Biochemist: The target is the bacterial Activator of Hsp90 ATPase homolog 1-like protein: MFHDFELKGVSKDGEALTLEFVIPWGQVWNPVVLEYQIIVELSGCRDLLCEFFVFKDYEANKSKPLALQETEKRITNDPQTLAKLGLEVQSYTYTTPDIYVLHCNSSKEIAGGELTFTVTDYQIFNDNGEPLTLGKLKQWASQWWDSIQEMWDEQKK

The starting minibinder is: QIFDFKKFKDKEEAADYQIEAIKLVFEELGEDLEEQKKEIISRFREVVENPEKKLIDELFDLLDNSALKKNEFVVWNVKRMVRYIAQ

Structure prediction before any mutation:
Amino acid sequence: MFHDFELKGVSKDGEALTLEFVIPWGQVWNPVVLEYQIIVELSGCRDLLCEFFVFKDYEANKSKPLALQETEKRITNDPQTLAKLGLEVQSYTYTTPDIYVLHCNSSKEIAGGELTFTVTDYQIFNDNGEPLTLGKLKQWASQWWDSIQEMWDEQKK
Amino acid sequence: QIFDFKKFKDKEEAADYQIEAIKLVFEELGEDLEEQKKEIISRFREVVENPEKKLIDELFDLLDNSALKKNEFVVWNVKRMVRYIAQ
């Protein structure tokens, strides 16, 4: 469901974690805006950690097959650093009791990684501060993928 | 870049790309690992066709105990491709 969410902002105050995402399919419900931002406020966050891979000598090696490129694994829990990694959520896993792992892609020299945190509750808001339900987000995500499928079908003709 | 799932027209194309990447890594290892390579590819195809949790867990255990584990990034990429396909 968090498919294609790009992490743009992170702040943490005690056990309160705020994640700011930009999503490409916000245009479906607001066609004037090319990008759309949502705010996820998480409570009970006692642990926050990102493990990510960085390509060695990215510019010199970017034409090589991805599987053969050399990488270095790095770790951070700093909100300002996290916001600069360009993480784009591809999937998530949930481990009981309340551990979430976001599996993320990135770009350029940052290959991607995993953002892990604990959370007991959450609330989602749009960029006007209005609450959003998970069902509404799922509806908009589904409309976005339908639009992409139509574009692919047109290209096959 | 190459691992942008939106570049693939369907799951089969994404799976074929990942299989070629696995083959390249085994070739670079320079060891006689043909049987292990075949098993990993076969299990990966099985998961693509039927992404059940049990089959995924078995594939991940196989990857973590394979010659591919020398390259954490490769194993991580196979796992994230599986997660993308399974959702």

Structural biologist: All structures and binding effects here are model predictions, not measurements.

Biochemist: The first variant changes binder Trp76 to Phe, Asn77 to Gln and Arg80 to Asn. Trp76 lies against target Phe53 and Gly112 to Glu114, hydrogen-bonding to Glu114. Arg80 bonds to target Gln90 and Asn105, while Asn77 has no steady partner. What's the binding outcome?

Structural biologist: A predicted improvement, so this becomes the working design. Phe76 covers the same patch without the hydrogen bond, suggesting that an aromatic ring suffices. Gln77 and Asn80 only graze the target, while binder Gln1 and Arg83 gain hydrogen bonds. No single change can take the credit.

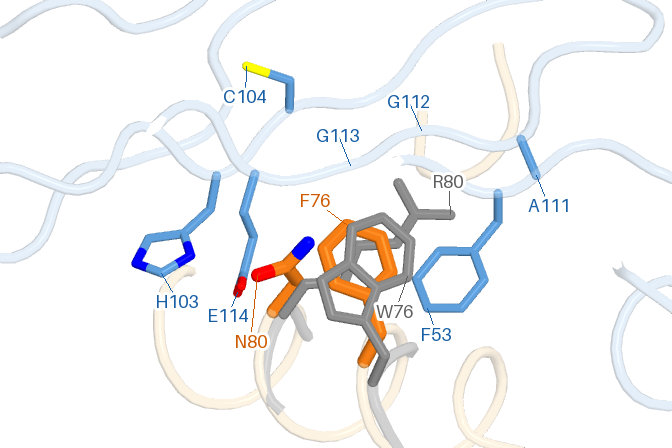
Trp76 to Phe and Arg80 to Asn near target Phe53, His103 and Glu114, with old side chains gray, new ones orange and target residues blue. Here and below, any dashes link polar atoms that lie close in one sampled model; only those that persist from model to model count as bonds in the text.

Biochemist: Binder Tyr17 and Ala21 brush target Leu66 and Ala67, and Phe76 covers the Phe53 patch. Verdict on Tyr17 to Asp, Ala21 to Phe and Phe76 to Asn?

Structural biologist: Strongly detrimental in the prediction. No reliable bound arrangement emerges, so there are no contacts to interpret. Losing two rings or crowding position 21 could be responsible.

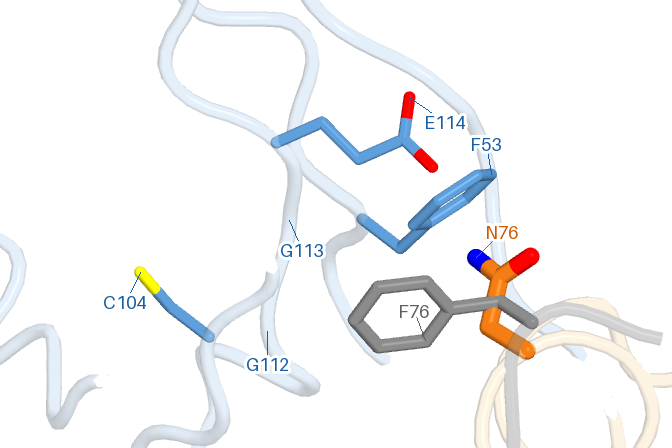
Phe76 to Asn, with target Phe53 and Gly112 to Glu114.

Biochemist: Binder Lys6 rests on target Trp145, and Glu72 touches target Phe53 and forms a salt bridge with Lys73. Would you expect Lys6 to Glu with Glu72 to Asn to loosen the hold?

Structural biologist: Yes, the predicted hold loosens greatly. Glu6 sits near the like-charged target Asp4, and Asn72 keeps Phe53 but loses the salt bridge. Both electrostatic costs may contribute.

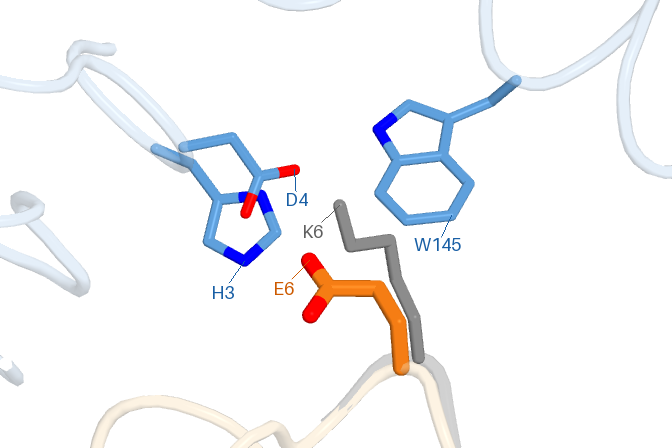
Lys6 to Glu, with target His3, Asp4 and Trp145.

Biochemist: In the binder's first helix, Leu24 leans on target Pro65. What comes of Leu24 to Val?

Structural biologist: A reduction in predicted binding. Val24 meets target Leu68 instead, probably because it is too short to reach the proline.

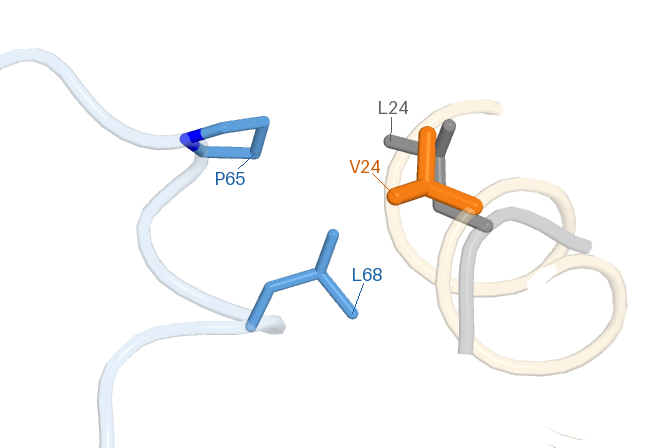
Leu24 to Val, with target Pro65 and Leu68.

Biochemist: Gln18, in the same helix, has no lasting target contact. Verdict on Gln18 to Met?

Structural biologist: Beneficial, the model says, and it joins the working design. Met18 settles against target Leu66, while binder Phe3 also gains Leu66 and Ile2 gains Gln69. A flexible nonpolar side chain plausibly helps bury that leucine.

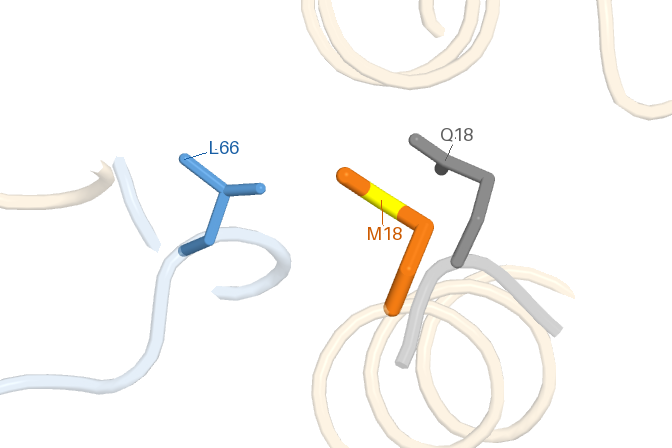
Gln18 to Met, with target Leu66.

Biochemist: Binder Ala21 only skims target Leu66 and Ala67, and Lys37, in the second helix, has no regular partner. Would Ala21 to Gln with Lys37 to Leu loosen the hold?

Structural biologist: No, it is predicted to tighten, and both changes carry forward. Gln21 nestles against those two target residues and hydrogen-bonds to their backbone. Leu37 makes no steady contact, so the glutamine is the likelier cause, though this pair alone cannot establish that.

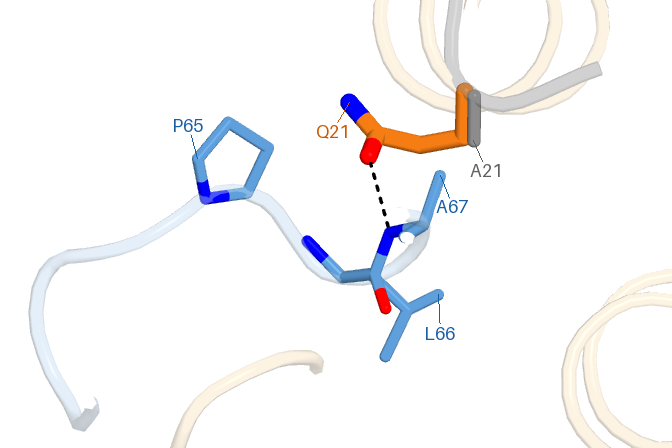
Ala21 to Gln, with target Pro65, Leu66 and Ala67.

Biochemist: Besides Gln21's backbone bonds, binder Gln87 bonds to the backbone of target Gln90 and touches His3 and Ser91. What's the outcome of Gln21 to Met with Gln87 to Glu?

Structural biologist: A large predicted reduction, and the binder shifts position. Met21 retains only contact with Ala67, while Glu87 bonds to target Met1 and His3 instead. Neither side chain can donate a hydrogen bond as glutamine does, which may explain the loss.

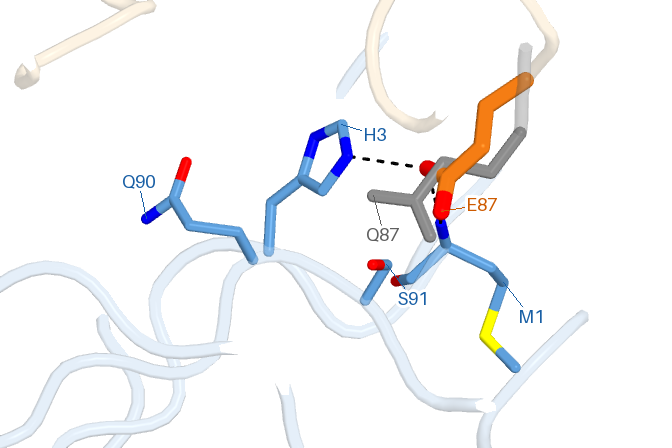
Gln87 to Glu, with target Met1, His3, Gln90 and Ser91.

Biochemist: Verdict on Gln21 to Arg alone, replacing the amide that bonds to target Leu66 and Ala67?

Structural biologist: Computed to be highly detrimental. Arg21 touches both residues but makes neither bond, and binder Ile2 loses target Tyr58 and Gln69. Arginine is a donor too, so length and geometry seem to matter.

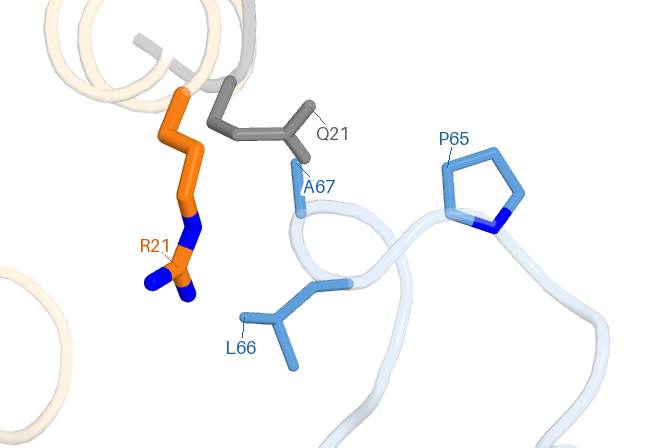
Gln21 to Arg, with target Pro65, Leu66 and Ala67.

Biochemist: In the binder's fourth helix, Glu72 pairs with target Lys73 and Arg83 lies on target His103. Do Glu72 to Gln and Arg83 to Tyr loosen the hold?

Structural biologist: Yes, it loosens in the model. Tyr83 keeps His103 and adds target Thr93, but Gln72 only touches Phe53. The missing salt bridge is a plausible cause, though neither change is isolated.

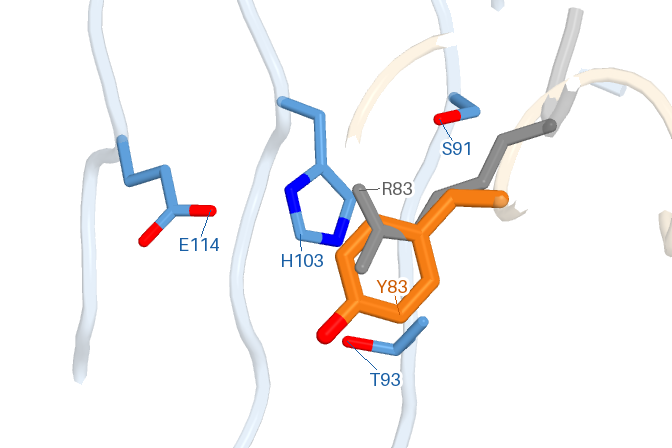
Arg83 to Tyr, with target Ser91, Thr93, His103 and Glu114.

Biochemist: Binder Glu28 just grazes target Leu68, while Gln21 and Gln87 bond to the target's backbone. What results from Gln21 to Arg, Glu28 to Met and Gln87 to Ala?

Structural biologist: A steep drop in predicted binding. Met28 gains fuller contact with Leu68, but Arg21 holds only Leu66 and Ala87 only target His3. Arg21 is already very costly alone, so this says little about the others.

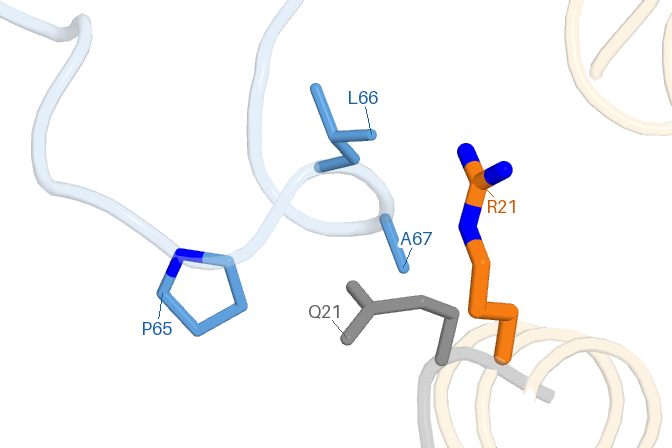
Gln21 to Arg, with target Pro65, Leu66 and Ala67.

Biochemist: Phe5, in the binder's opening loop, lightly touches target Gln90 and Trp152. Verdict on Phe5 to Asn?

Structural biologist: Detrimental, as modelled. Asn5 brushes target Tyr58, while binder Gln1 loses target Ser106 and Ser107, and Ile2 loses Tyr58. The ring may help position the loop.

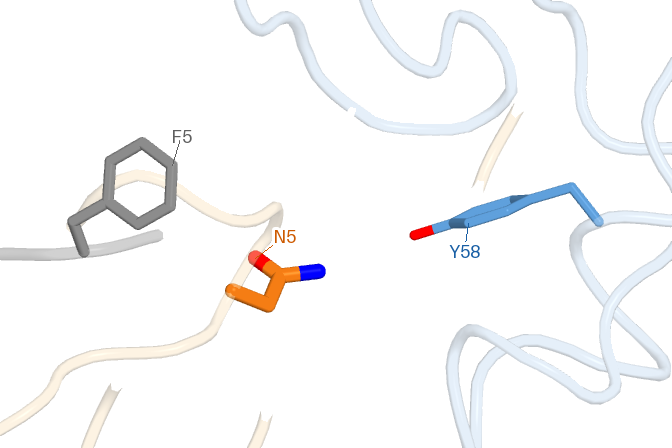
Phe5 to Asn near target Tyr58, with the old binder laid onto the new pose.

Biochemist: Binder Asp10 meets target Lys156, and Tyr17 now lies on target Leu66 and bonds to its backbone. Would changing both to Asn loosen the hold?

Structural biologist: Yes, the expected hold is weaker. Asn10 merely skims target Trp152, and Asn17 has no stable contact. Uncovering Leu66 or removing a negative charge beside the lysine could each explain it.

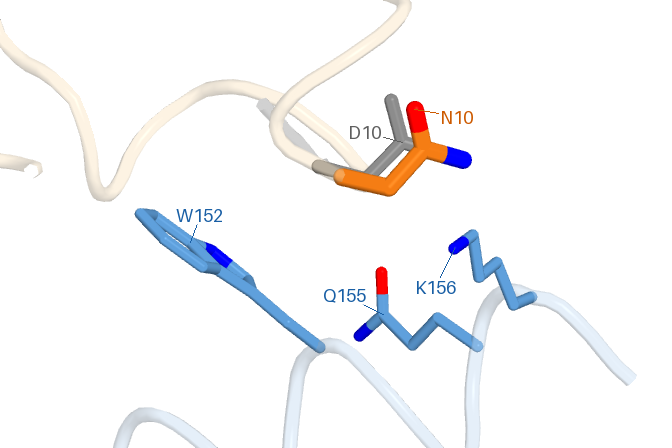
Asp10 to Asn, with target Trp152, Gln155 and Lys156.

Biochemist: With binder Gln21 on the Leu66 and Ala67 backbone and Arg83 on target His103, what's the outcome of Gln21 to Ala plus Arg83 to Lys?

Structural biologist: A large reduction is predicted. Lys83 keeps His103 and gains a salt bridge to target Glu114, but Ala21 hardly reaches Ala67 and makes no hydrogen bonds. A new salt bridge doesn't guarantee a better design.

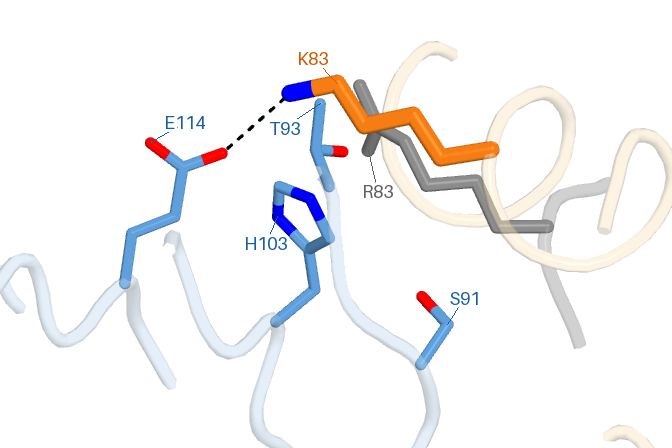
Arg83 to Lys, with target Ser91, Thr93, His103 and Glu114.

Biochemist: And the verdict on Gln21 to Ala alone, at that same stretch of target backbone?

Structural biologist: Detrimental in the model, though less severely. Ala21 only grazes Leu66 and Ala67. This reversal isolates glutamine's benefit, presumably from its backbone bonds, and suggests that Lys83 adds a cost in the previous variant.

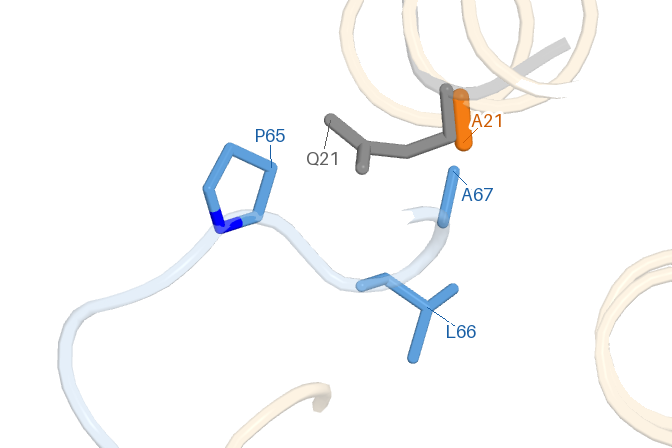
Gln21 to Ala, with target Pro65, Leu66 and Ala67.

Biochemist: Binder Ile2 sits among target Phe55, Tyr58, Leu66 and Gln69, with Asn80 on target Gln90 and Arg83 on His103. Would Ile2 to Asn, Asn80 to Val and Arg83 to Leu loosen the hold?

Structural biologist: Yes, the computed hold weakens. Val80 and Leu83 keep those partners, and Leu83 adds target Thr93. Asn2 moves to target Ala111 and bonds to the backbone of Ser106 and Ile110. Vacating the largely nonpolar pocket may be the cost, but all three change together.

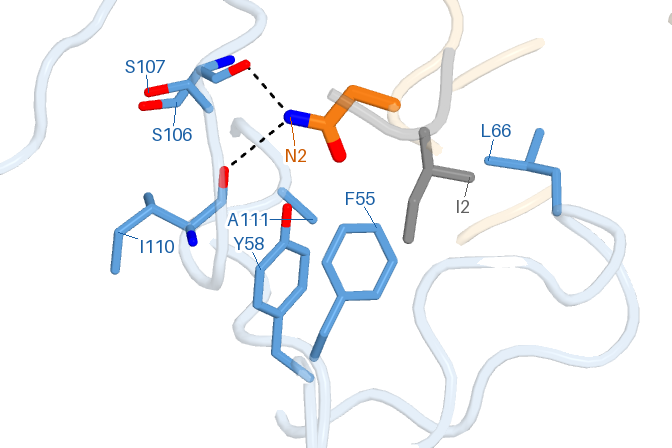
Ile2 to Asn, with target Phe55, Tyr58, Leu66, Ser106 and Ile110.

Biochemist: Binder Phe8 brushes target Trp152 and Gln155, and Lys9 rests on Gln155. What comes of Phe8 to Leu with Lys9 to Asn?

Structural biologist: No meaningful predicted shift, so the working design stands. Neither new residue keeps a steady contact, suggesting that the old ones contribute little.

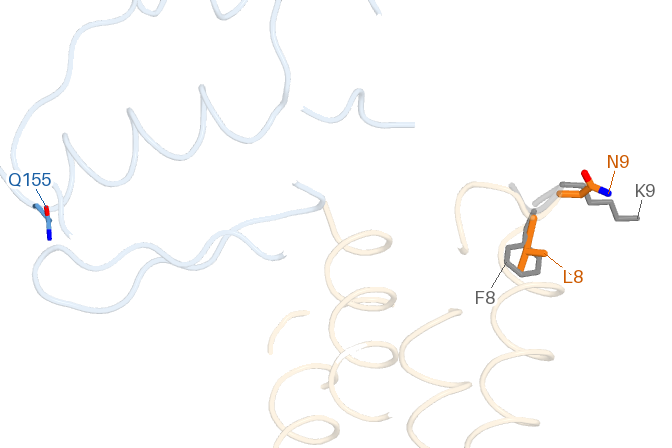
Phe8 to Leu and Lys9 to Asn, with target Gln155.

Biochemist: Binder Ile2 fills the pocket by target Phe55, and Asn80 touches target Gln90. Verdict on Ile2 to Leu with Asn80 to Arg?

Structural biologist: Neutral by prediction, and neither is kept. Leu2 stays in the pocket, trading target Tyr58 for Lys62, while Arg80 bonds to Gln90 and touches target Asn105. Both seem tolerated, unless their effects cancel.

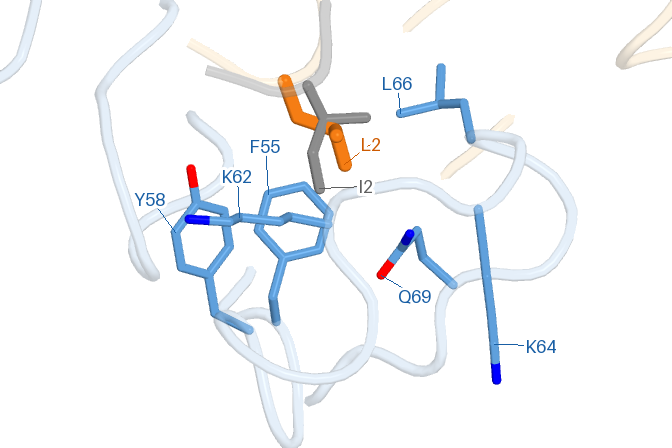
Ile2 to Leu, with target Phe55, Tyr58, Lys62, Leu66 and Gln69.

Biochemist: Binder Gln21 bonds to the backbone of target Leu66 and Ala67, and Gln87 to that of Gln90. Do Gln21 to Ser and Gln87 to Ile loosen the hold?

Structural biologist: Yes, it is predicted to loosen. Ser21 appears too short to make those bonds, and Ile87 keeps target His3 and Ser91 but cannot replace the amide's hydrogen bond.

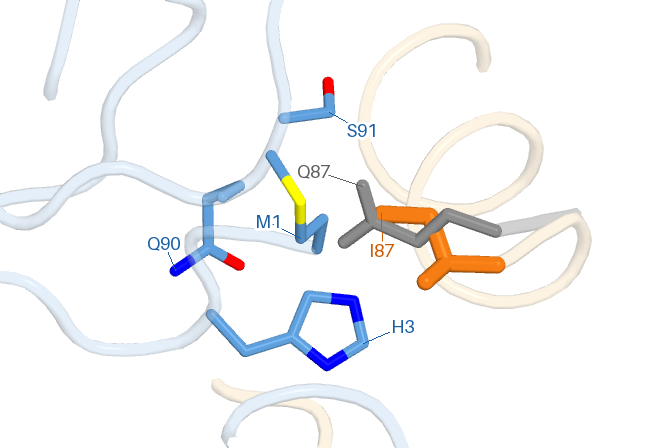
Gln87 to Ile, with target Met1, His3, Gln90 and Ser91.

Biochemist: Which design is best overall?

Structural biologist: The one carrying Met18, Gln21, Leu37, Phe76, Gln77 and Asn80. It is predicted to bind far better than the start, with a confidently modelled interface: QIFDFKKFKDKEEAADYMIEQIKLVFEELGEDLEEQLKEIISRFREVVENPEKKLIDELFDLLDNSALKKNEFVVFQVKNMVRYIAQ

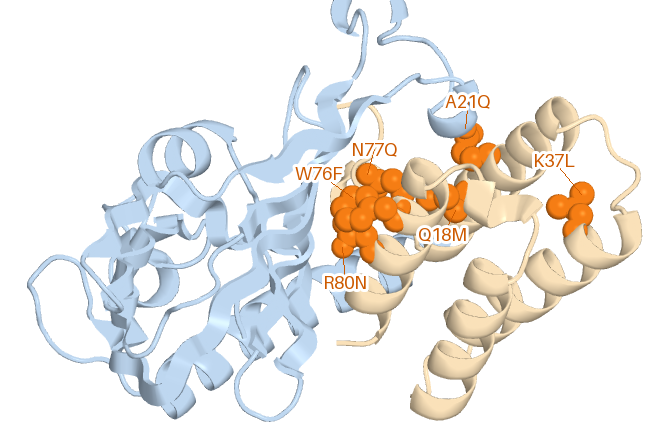
The whole final complex, with the target pale blue, the binder pale orange and side chains that differ from the start as orange spheres.

Biochemist: So what does this target want from a binder?

Structural biologist: The predictions favor covering target Leu66 with nonpolar and aromatic side chains, here binder Ile2, Phe3, Tyr17 and Met18, with Leu24 reaching target Pro65. They most clearly favor Gln21, whose amide bonds to the neighboring target backbone. Binder Phe73 and Phe76 cover target Phe53, and Phe5 seems to support the opening loop.

With less certainty, since these change only alongside others, they favor binder Glu72 opposite target Lys73, Lys6 by target Asp4 and Glu88, Arg83 on target His103, and Gln87 at the Gln90 backbone. Binder positions 8, 9 and 80 look more forgiving. The predictions argue against replacing Gln21, shortening Leu24, putting an acid near target Asp4, or swapping the binder's nonpolar anchors for small polar residues.